Variants of a minibinder against ATP synthase epsilon chain 2

The starting design was a 93-residue, three-helix minibinder set against both the strands and the helical region of ATP synthase epsilon chain 2 from Ralstonia nicotianae. All structures and binding effects here were computed rather than measured.

Target sequence: MPLLTVDVVTAEERLYQGTAKFVVVPGTEGELGILPGHEPLLTRLRPGTVRVTLENDDEVILFVAGGFAHILPQEVILLADTAVRARDLDEAKAQQARKAAEELLQNSRSKIDYARAQAELAEAVAQLAAIERARRRRR

Starting binder sequence: SGAFRQAAVKLVRTIYYLAQHAQTEEHRGYLRKAIKLLHQYGDRLEELERLEAEGEPDEKIDKVEDQLVGLAEQLQETLFSAIQAIMEWAAAQ

Structure prediction before any mutation:
């Protein structure tokens, strides 16, 4: 069964990390249902509900105040302005999910490559400036 | 506008990446500022895409592109500050 990796973060905290067979997000142009294999997409979020359907058909519900979603065929990340995880359907499952997220953080191989992140961002910004400069010369 | 949209993807992913490693209120302050700037960038990007779709004059398009470049530069500066603050915190541990 194909699954998505789903991450929901804010500037304050990581609210959710897990896998899902289906995610619904409140896109600015309407609700967007995301299945594994979805084309790459960057969309803005309006205030509303994010619904994550787990493999066992349980749902995780979050409220977001807005933000951005980057969708890839096997991954969805949500960068939310603020978010509140709605009341959990099962307290034991909520505690288990929180513990699993904490263990993943502790057991992550070192993937922090701040120099690469800086270089990629600098390249993107420089490319924008070069494009704008080239257009001005033509005109 | 494709390059400006691709830059938005990189900005979103950089903020997401750094948010997972923020440890202090200073780190989170930089990230909140970046998200605020990203909303402004998104607003201008949507305007750019609308102007292009409607075939508006080059002068209007150029103005919005200038605004986008300026916002991207502010975002870069803010995110570099976040990266440095996170690295300094990590080194002190």
């Amino acid at each position: 069964m194909p699954l998505l990796t789903v991450d929901v973060v804010t500037a304050e905290e990581r609210l959710y990390q897990g896998t899902a067979k289906f995610v619904v997000v409140p896109g600015t142009e309407g609700e967007l249902g995301i299945l594994p294999g979805h084309e790459p997409l960057l969309t803005r979020l309006r205030p509303g509900t994010v619904r994550v359907t787990l493999e066992n058909d349980d749902e995780v519900i979050l409220f977001v105040a807005g933000g951005f979603a980057h969708i890839l065929p096997q991954e969805v990340i949500l960068l939310a302005d603020t978010a509140v995880r709605a009341r959990d359907l099962d307290e034991a499952k909520a505690q288990q999910a929180r513990k699993a997220a904490e263990e993943l953080l502790q057991n992550s191989r070192s993937k922090i490559d701040y120099a690469r992140a800086q270089a990629e961002l600098a390249e993107a910004v420089a490319q924008l400036a070069a494009i704008e400069r080239a257009r001005r010369r033509r005109r | 506008s494709g390059a400006f949209r691709q830059a938005a993807v990189k900005l979103v992913r950089t903020i997401y990446y750094l948010a997972q490693h923020a440890q202090t209120e200073e780190h989170r302050g930089y990230l909140r500022k970046a998200i605020k700037l990203l909303h402004q960038y998104g607003d201008r990007l949507e305007e750019l895409e609308r102007l292009e779709a409607e075939g508006e004059p080059d002068e209007k398009i150029d103005k919005v592109e200038d605004q986008l470049v300026g916002l991207a530069e502010q975002l870069q500066e803010t995110l570099f500050s976040a990266i440095q603050a996170i690295m300094e915190w990590a080194a002190a541990q």

Binder helix 1 lay between the two target regions, helix 2 covered the strands around target R44, F68 and L79, and helix 3 followed the target from Y114 to R139. Each trial mutated the best binder so far, called the baseline, and was compared with it.

Trial 1 introduced A7L/D58E. Binder A7 had rested on target L128, and binder D58 had formed a salt bridge with target R139. Binding was expected to stay level with the baseline, which was retained. Both new residues kept those partners, although the backbone hydrogen bond to target R139 disappeared.

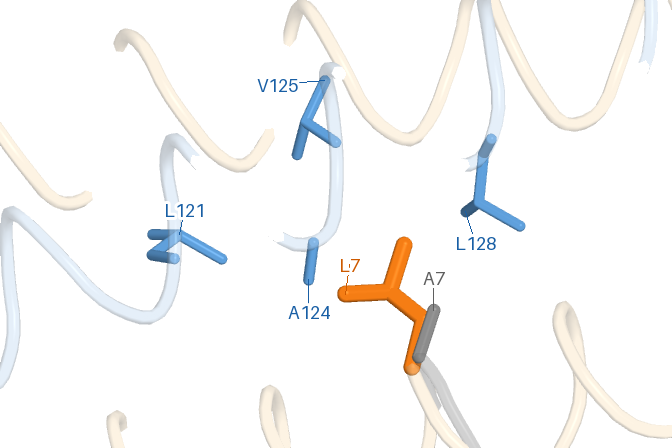
A7L beside target L121, A124, V125 and L128, with the old side chain gray, the new one orange and target residues blue. In every panel, a dashed line is a polar contact in that particular model; only those that persist from model to model count as bonds in the text.

Trial 2 tested Y16R/I86F. Binder Y16 had hydrogen-bonded to target D7 and lain against target V9 and I77, while binder I86 had touched target Y114. Predicted association deteriorated sharply, and the pair was dropped. The variant could not be placed reliably, leaving no contacts to interpret. Losing an aromatic ring over nonpolar strand residues may have been costly, but either mutation could have been responsible.

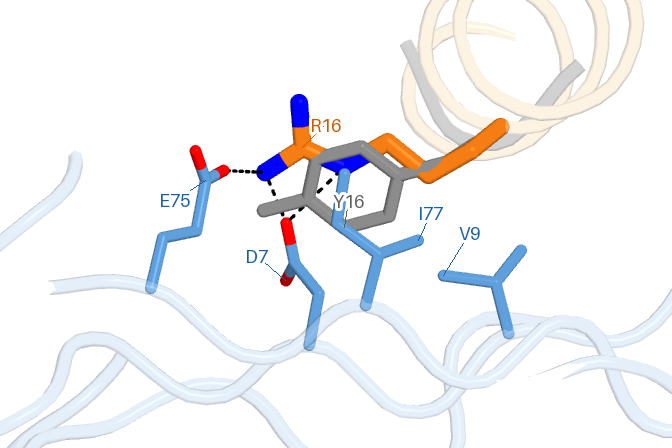
Y16R with target D7, V9, E75 and I77.

In trial 3, V69Q/Q76Y replaced a valine contacting target L128, A129 and E132 and a glutamine contacting target L121, A122 and V125. In modelled binding, the variant was essentially unchanged and was not kept. Binder Q69 only grazed the target, while binder Y76 retained target L121 and V125. New contacts from binder helix 1 may have offset the losses.

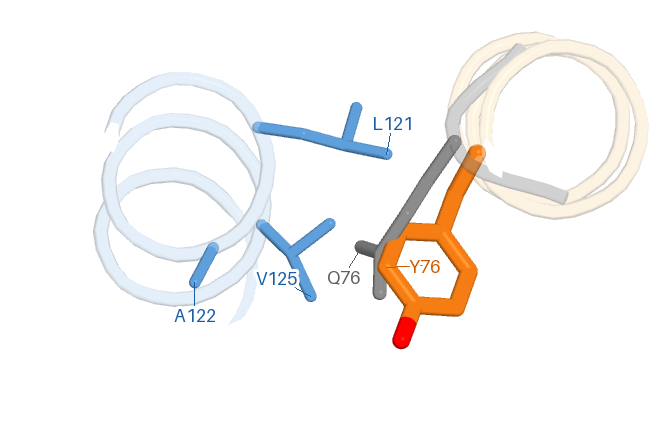
Q76Y with target L121, A122 and V125.

Trial 4 introduced A7L/G42M. Binder A7 had touched target L128, and binder G42 had scarcely reached target R44. Binding was expected to increase, and this variant became the baseline. The leucine contacted target V125 and L128, and the methionine lay across target L42, R44 and F68. A flexible nonpolar chain plausibly filled space that glycine had left empty. The level result with A7L/D58E pointed toward G42M, although it was not tested alone.

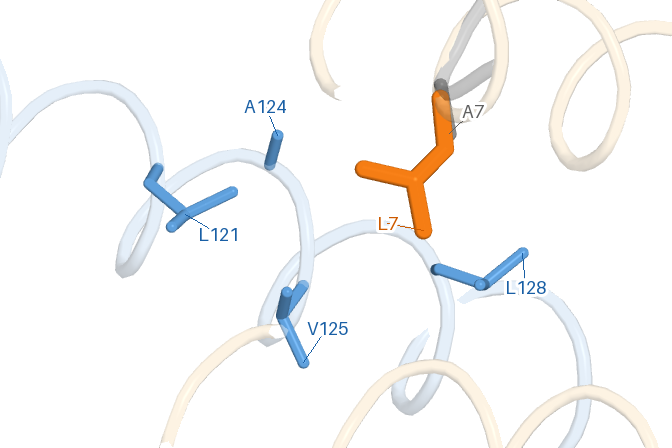
A7L with target L121, A124, V125 and L128.

Trial 5 tested H21I/H39D. Binder H21 had touched target I112, while binder H39 had hydrogen-bonded to target R44 and D81 and rested on target F68. Association seemed to deteriorate in the prediction, so the baseline stood. The binder shifted, its I21 meeting target S110, D113 and Y114. Binder D39 formed a salt bridge with target R44 but lost the histidine's other partners, and its negative charge may have been unwelcome near target D81.

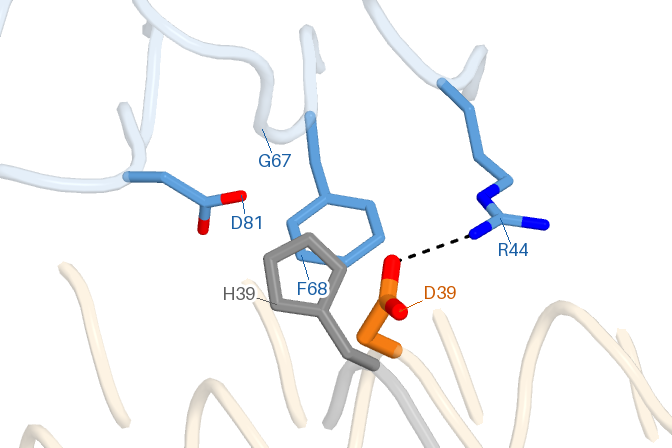
H39D with target R44, G67, F68 and D81.

In trial 6, the mutations were R13L/R32L. Binder R13 had engaged target H70, E75 and I77, and binder R32 had paired with target E12. Computed binding was impaired, and neither mutation was kept. The leucines touched target H70 and A11, respectively, but the salt bridges and the hydrogen bond to target H70 were gone. Nonpolar contact probably could not replace charge pairing at one or both sites.

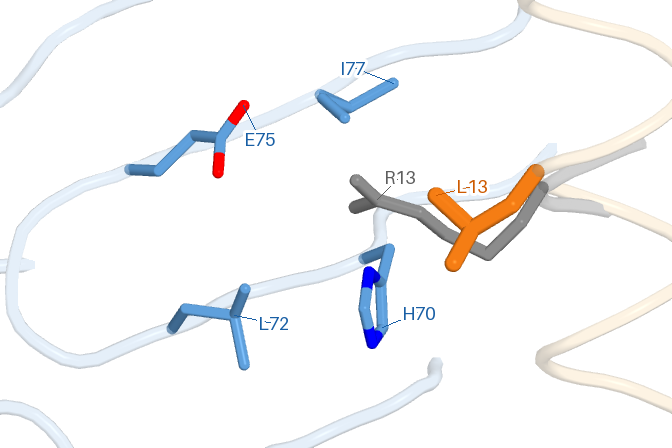
R13L with target H70, L72, E75 and I77.

Trial 7 introduced Q20K/F80G. Binder Q20 had hydrogen-bonded to target R14, and binder F80 had covered target Q118, L121 and A122. Binding was expected to increase, and both mutations entered the baseline. The lysine touched target L104 and the like-charged target R14, while the glycine made almost no contact, so these sites did not explain the gain. Removing the ring may have let the helices settle differently, as binder L11 now met target L121 and binder Y17 and H21 met target Y114.

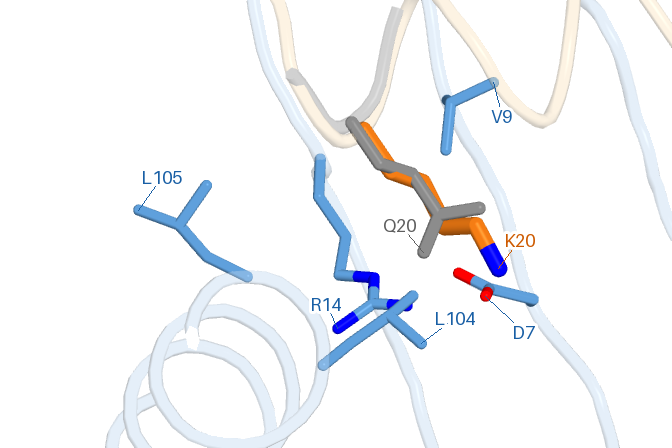
Q20K with target D7, V9, R14, L104 and L105.

Trial 8 tested H21I/M87A. Both original residues had touched target Y114, and binder H21 had also hydrogen-bonded to target S108. Predicted association improved slightly, making this the baseline. The binder shifted, with its I21 against target S110, D113 and Y114 and its A87 still on that tyrosine. Isoleucine may have suited the aromatic surface, though its effect was not isolated. The result also made H39D the likelier liability in trial 5.

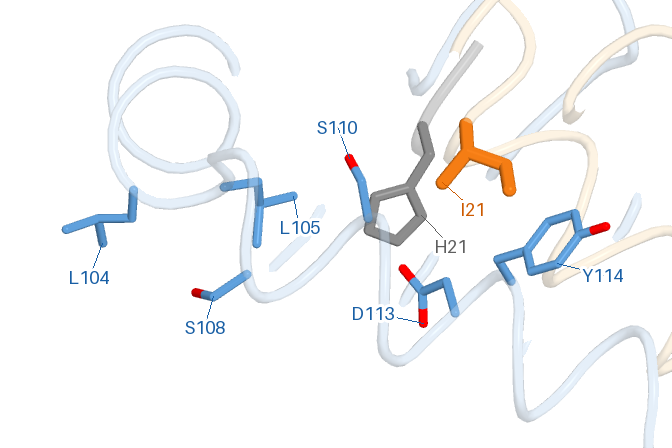
H21I with target S108, S110, D113 and Y114.

In trial 9, Y17V/V69Q replaced a tyrosine spanning target D113, R116, A117 and E120 and a valine touching target L128 and E132. Modelled binding was impaired, and the variant was set aside. Binder V17 fell short of target E120, which also lost its salt bridge to binder R13, while binder Q69 hydrogen-bonded to target R135. The missing ring seemed the likelier cause, although V69Q had been tolerated only in another pairing and pose.

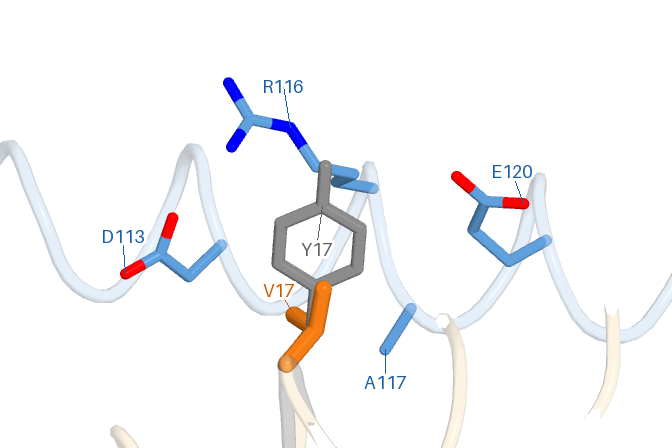
Y17V with target D113, R116, A117 and E120.

Trial 10 introduced K10Y/R28N. Binder K10 and R28 had formed salt bridges with target E123 and E12, respectively. Binding was expected to stay level, and the baseline remained. The tyrosine lay along target E123, A124 and Q127, and the asparagine still touched target E12. Either the charge pairs contributed little or added packing compensated.

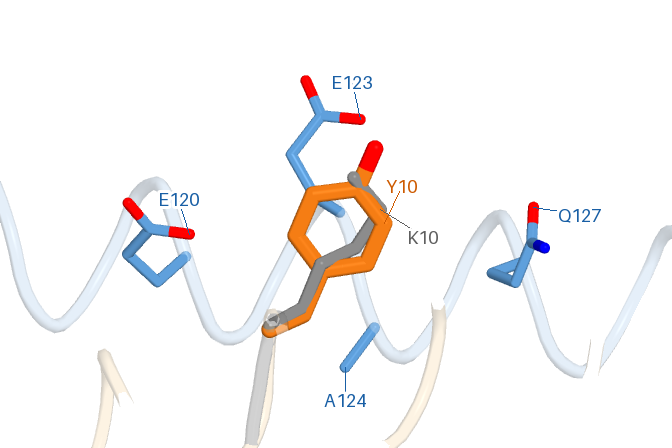
K10Y with target E120, E123, A124 and Q127.

Trial 11 tested H39R/D66E. Binder H39 had engaged target R44, F68 and D81, and binder D66 had paired with target R135 and R139. Association seemed to hold in the prediction, and the baseline was kept. Binder E66 retained target R139, while binder R39 rested on target F68 and formed a salt bridge with target D81. Unlike aspartate, arginine preserved those partners, which may explain its tolerance.

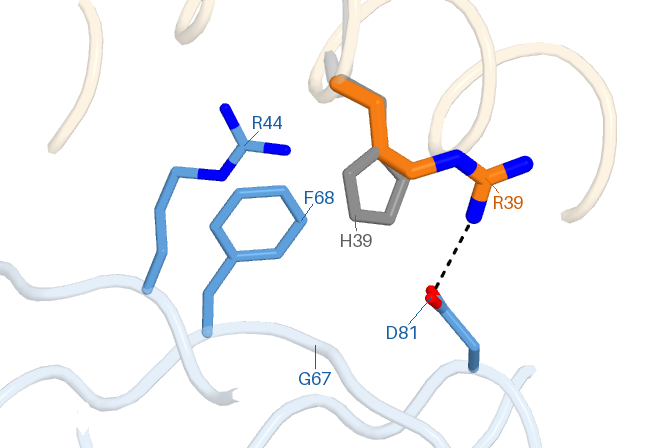
H39R with target R44, G67, F68 and D81.

In trial 12, the mutations were Q6S/M42Y. Binder Q6 had hydrogen-bonded to target Q127, and binder M42 had covered target L42, R44 and F68. Computed binding was about the same, so neither was adopted. Serine lost the hydrogen bond, while tyrosine covered the methionine's patch and hydrogen-bonded to the backbone of target L42. That patch apparently accepted aromatic bulk too.

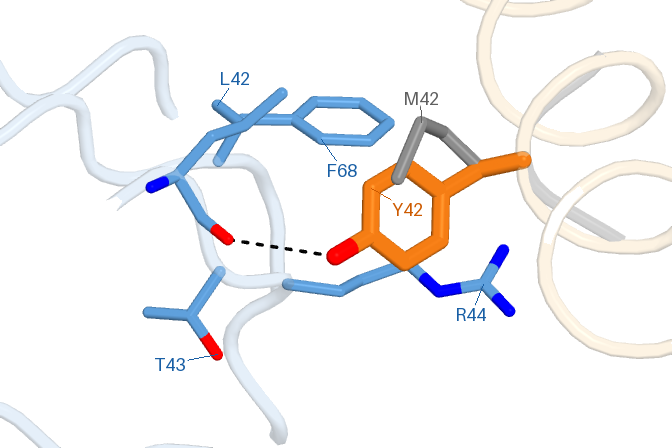
Binder M42Y with target L42, T43, R44 and F68.

Trial 13 introduced K10H/A19I. Binder K10 had contacted target E123 and A124, and binder A19 had touched target V9. Binding was expected to match the baseline, which stayed. Histidine hydrogen-bonded to target E120, and isoleucine reached target V9, T10 and A11. Binder Y16 lost contact with target V9, so packing may simply have been redistributed.

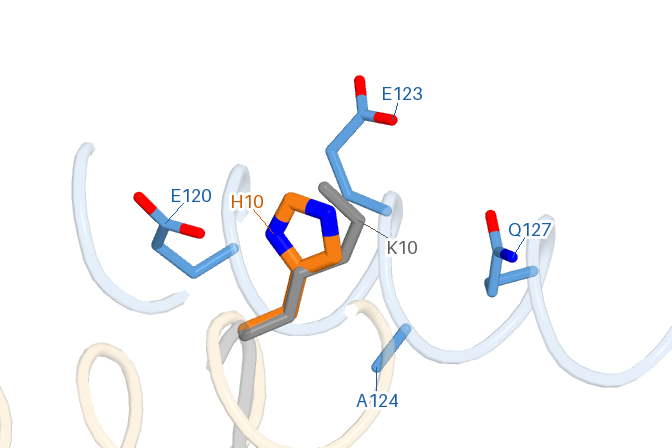
K10H with target E120, E123, A124 and Q127.

Trial 14 tested T14W/Q76L. Binder T14 and Q76 had hydrogen-bonded to the target backbone at L121 and A124, respectively, the glutamine also touching target L121, V125 and L128. Predicted association deteriorated, and the pair was dropped. Tryptophan contacted target A117, E120 and L121, bonding to the alanine's backbone, while leucine touched target A124, V125 and L128. Crowding by tryptophan or loss of the original hydrogen bonds could have been responsible, though tyrosine had been tolerated at binder position 76 in the earlier pose.

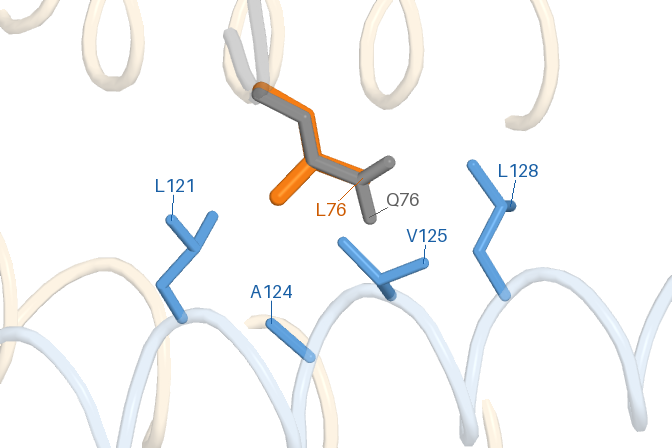
Q76L with target L121, A124, V125 and L128.

In trial 15, D66E/I83M replaced an aspartate paired with target R135 and R139 and an isoleucine against target Y114, Q118 and L121. Modelled binding was effectively unchanged, and the baseline stood. Glutamate lost the salt bridges, while methionine contacted target Y114, A117 and Q118. Together with trial 11, this suggested that those charge pairs were dispensable.

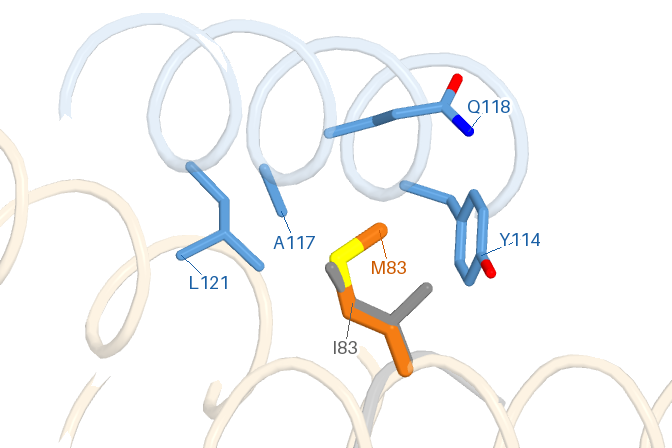
I83M with target Y114, A117, Q118 and L121.

Trial 16 introduced L38Y/I83L. Binder L38 had rested on target F68, and binder I83 on target Y114, Q118 and L121. Binding was expected to stay level, and neither mutation was kept. Both replacements retained those partners, suggesting that covering these surfaces mattered more than exact shape.

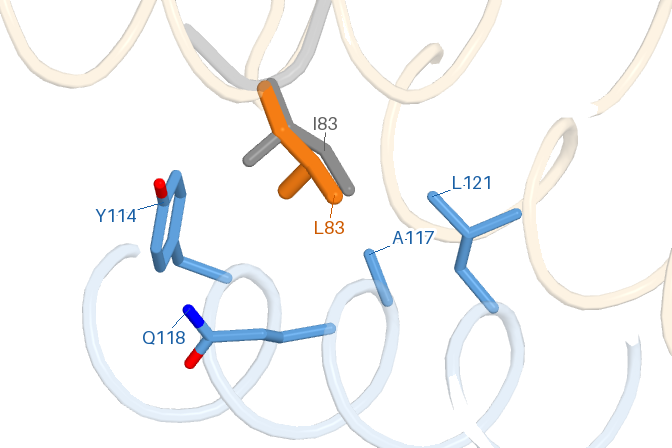
I83L with target Y114, A117, Q118 and L121.

The best design overall came from trial 8 and carried A7L/Q20K/H21I/G42M/F80G/M87A. Its interface was confidently modelled, and its predicted binding was far better than that of the start.

Final binder sequence: SGAFRQLAVKLVRTIYYLAKIAQTEEHRGYLRKAIKLLHQYMDRLEELERLEAEGEPDEKIDKVEDQLVGLAEQLQETLGSAIQAIAEWAAAQ

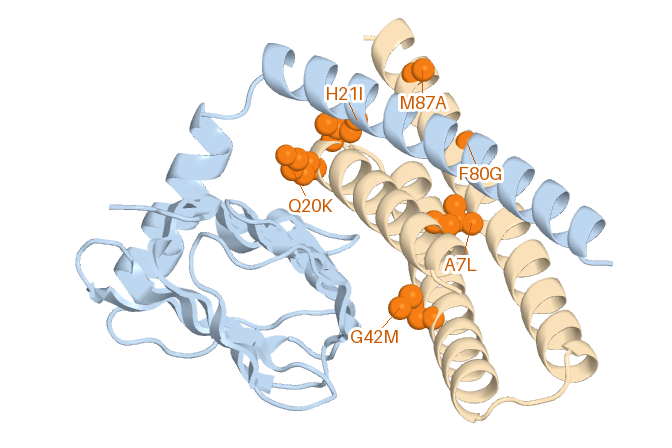
The final complex, with the target pale blue, the binder pale orange and side chains differing from the start as orange spheres.

The predictions favored a binder that engaged both target regions, although paired mutations left individual contributions uncertain. On the strands, they favored a large side chain such as methionine at binder position 42 over target L42, R44 and F68, and histidine or arginine at binder position 39 beside target D81. They also favored keeping binder Y16 against target D7, V9 and I77, and binder R13 and R32 opposite target E75 and E12.

Along the target helix from Y114 to L128, the preferred binder offered nonpolar side chains at its positions 7, 21 and 83, an aromatic ring at 17, hydrogen-bonding residues at 14 and 76, and small residues at 80 and 87. Binder positions 10, 28 and 66 appeared permissive. The changes to avoid, each disfavored as part of a pair, were arginine at binder position 16 with phenylalanine at 86, an acid at 39, leucines at 13 and 32, valine at 17, and tryptophan at 14 with leucine at 76.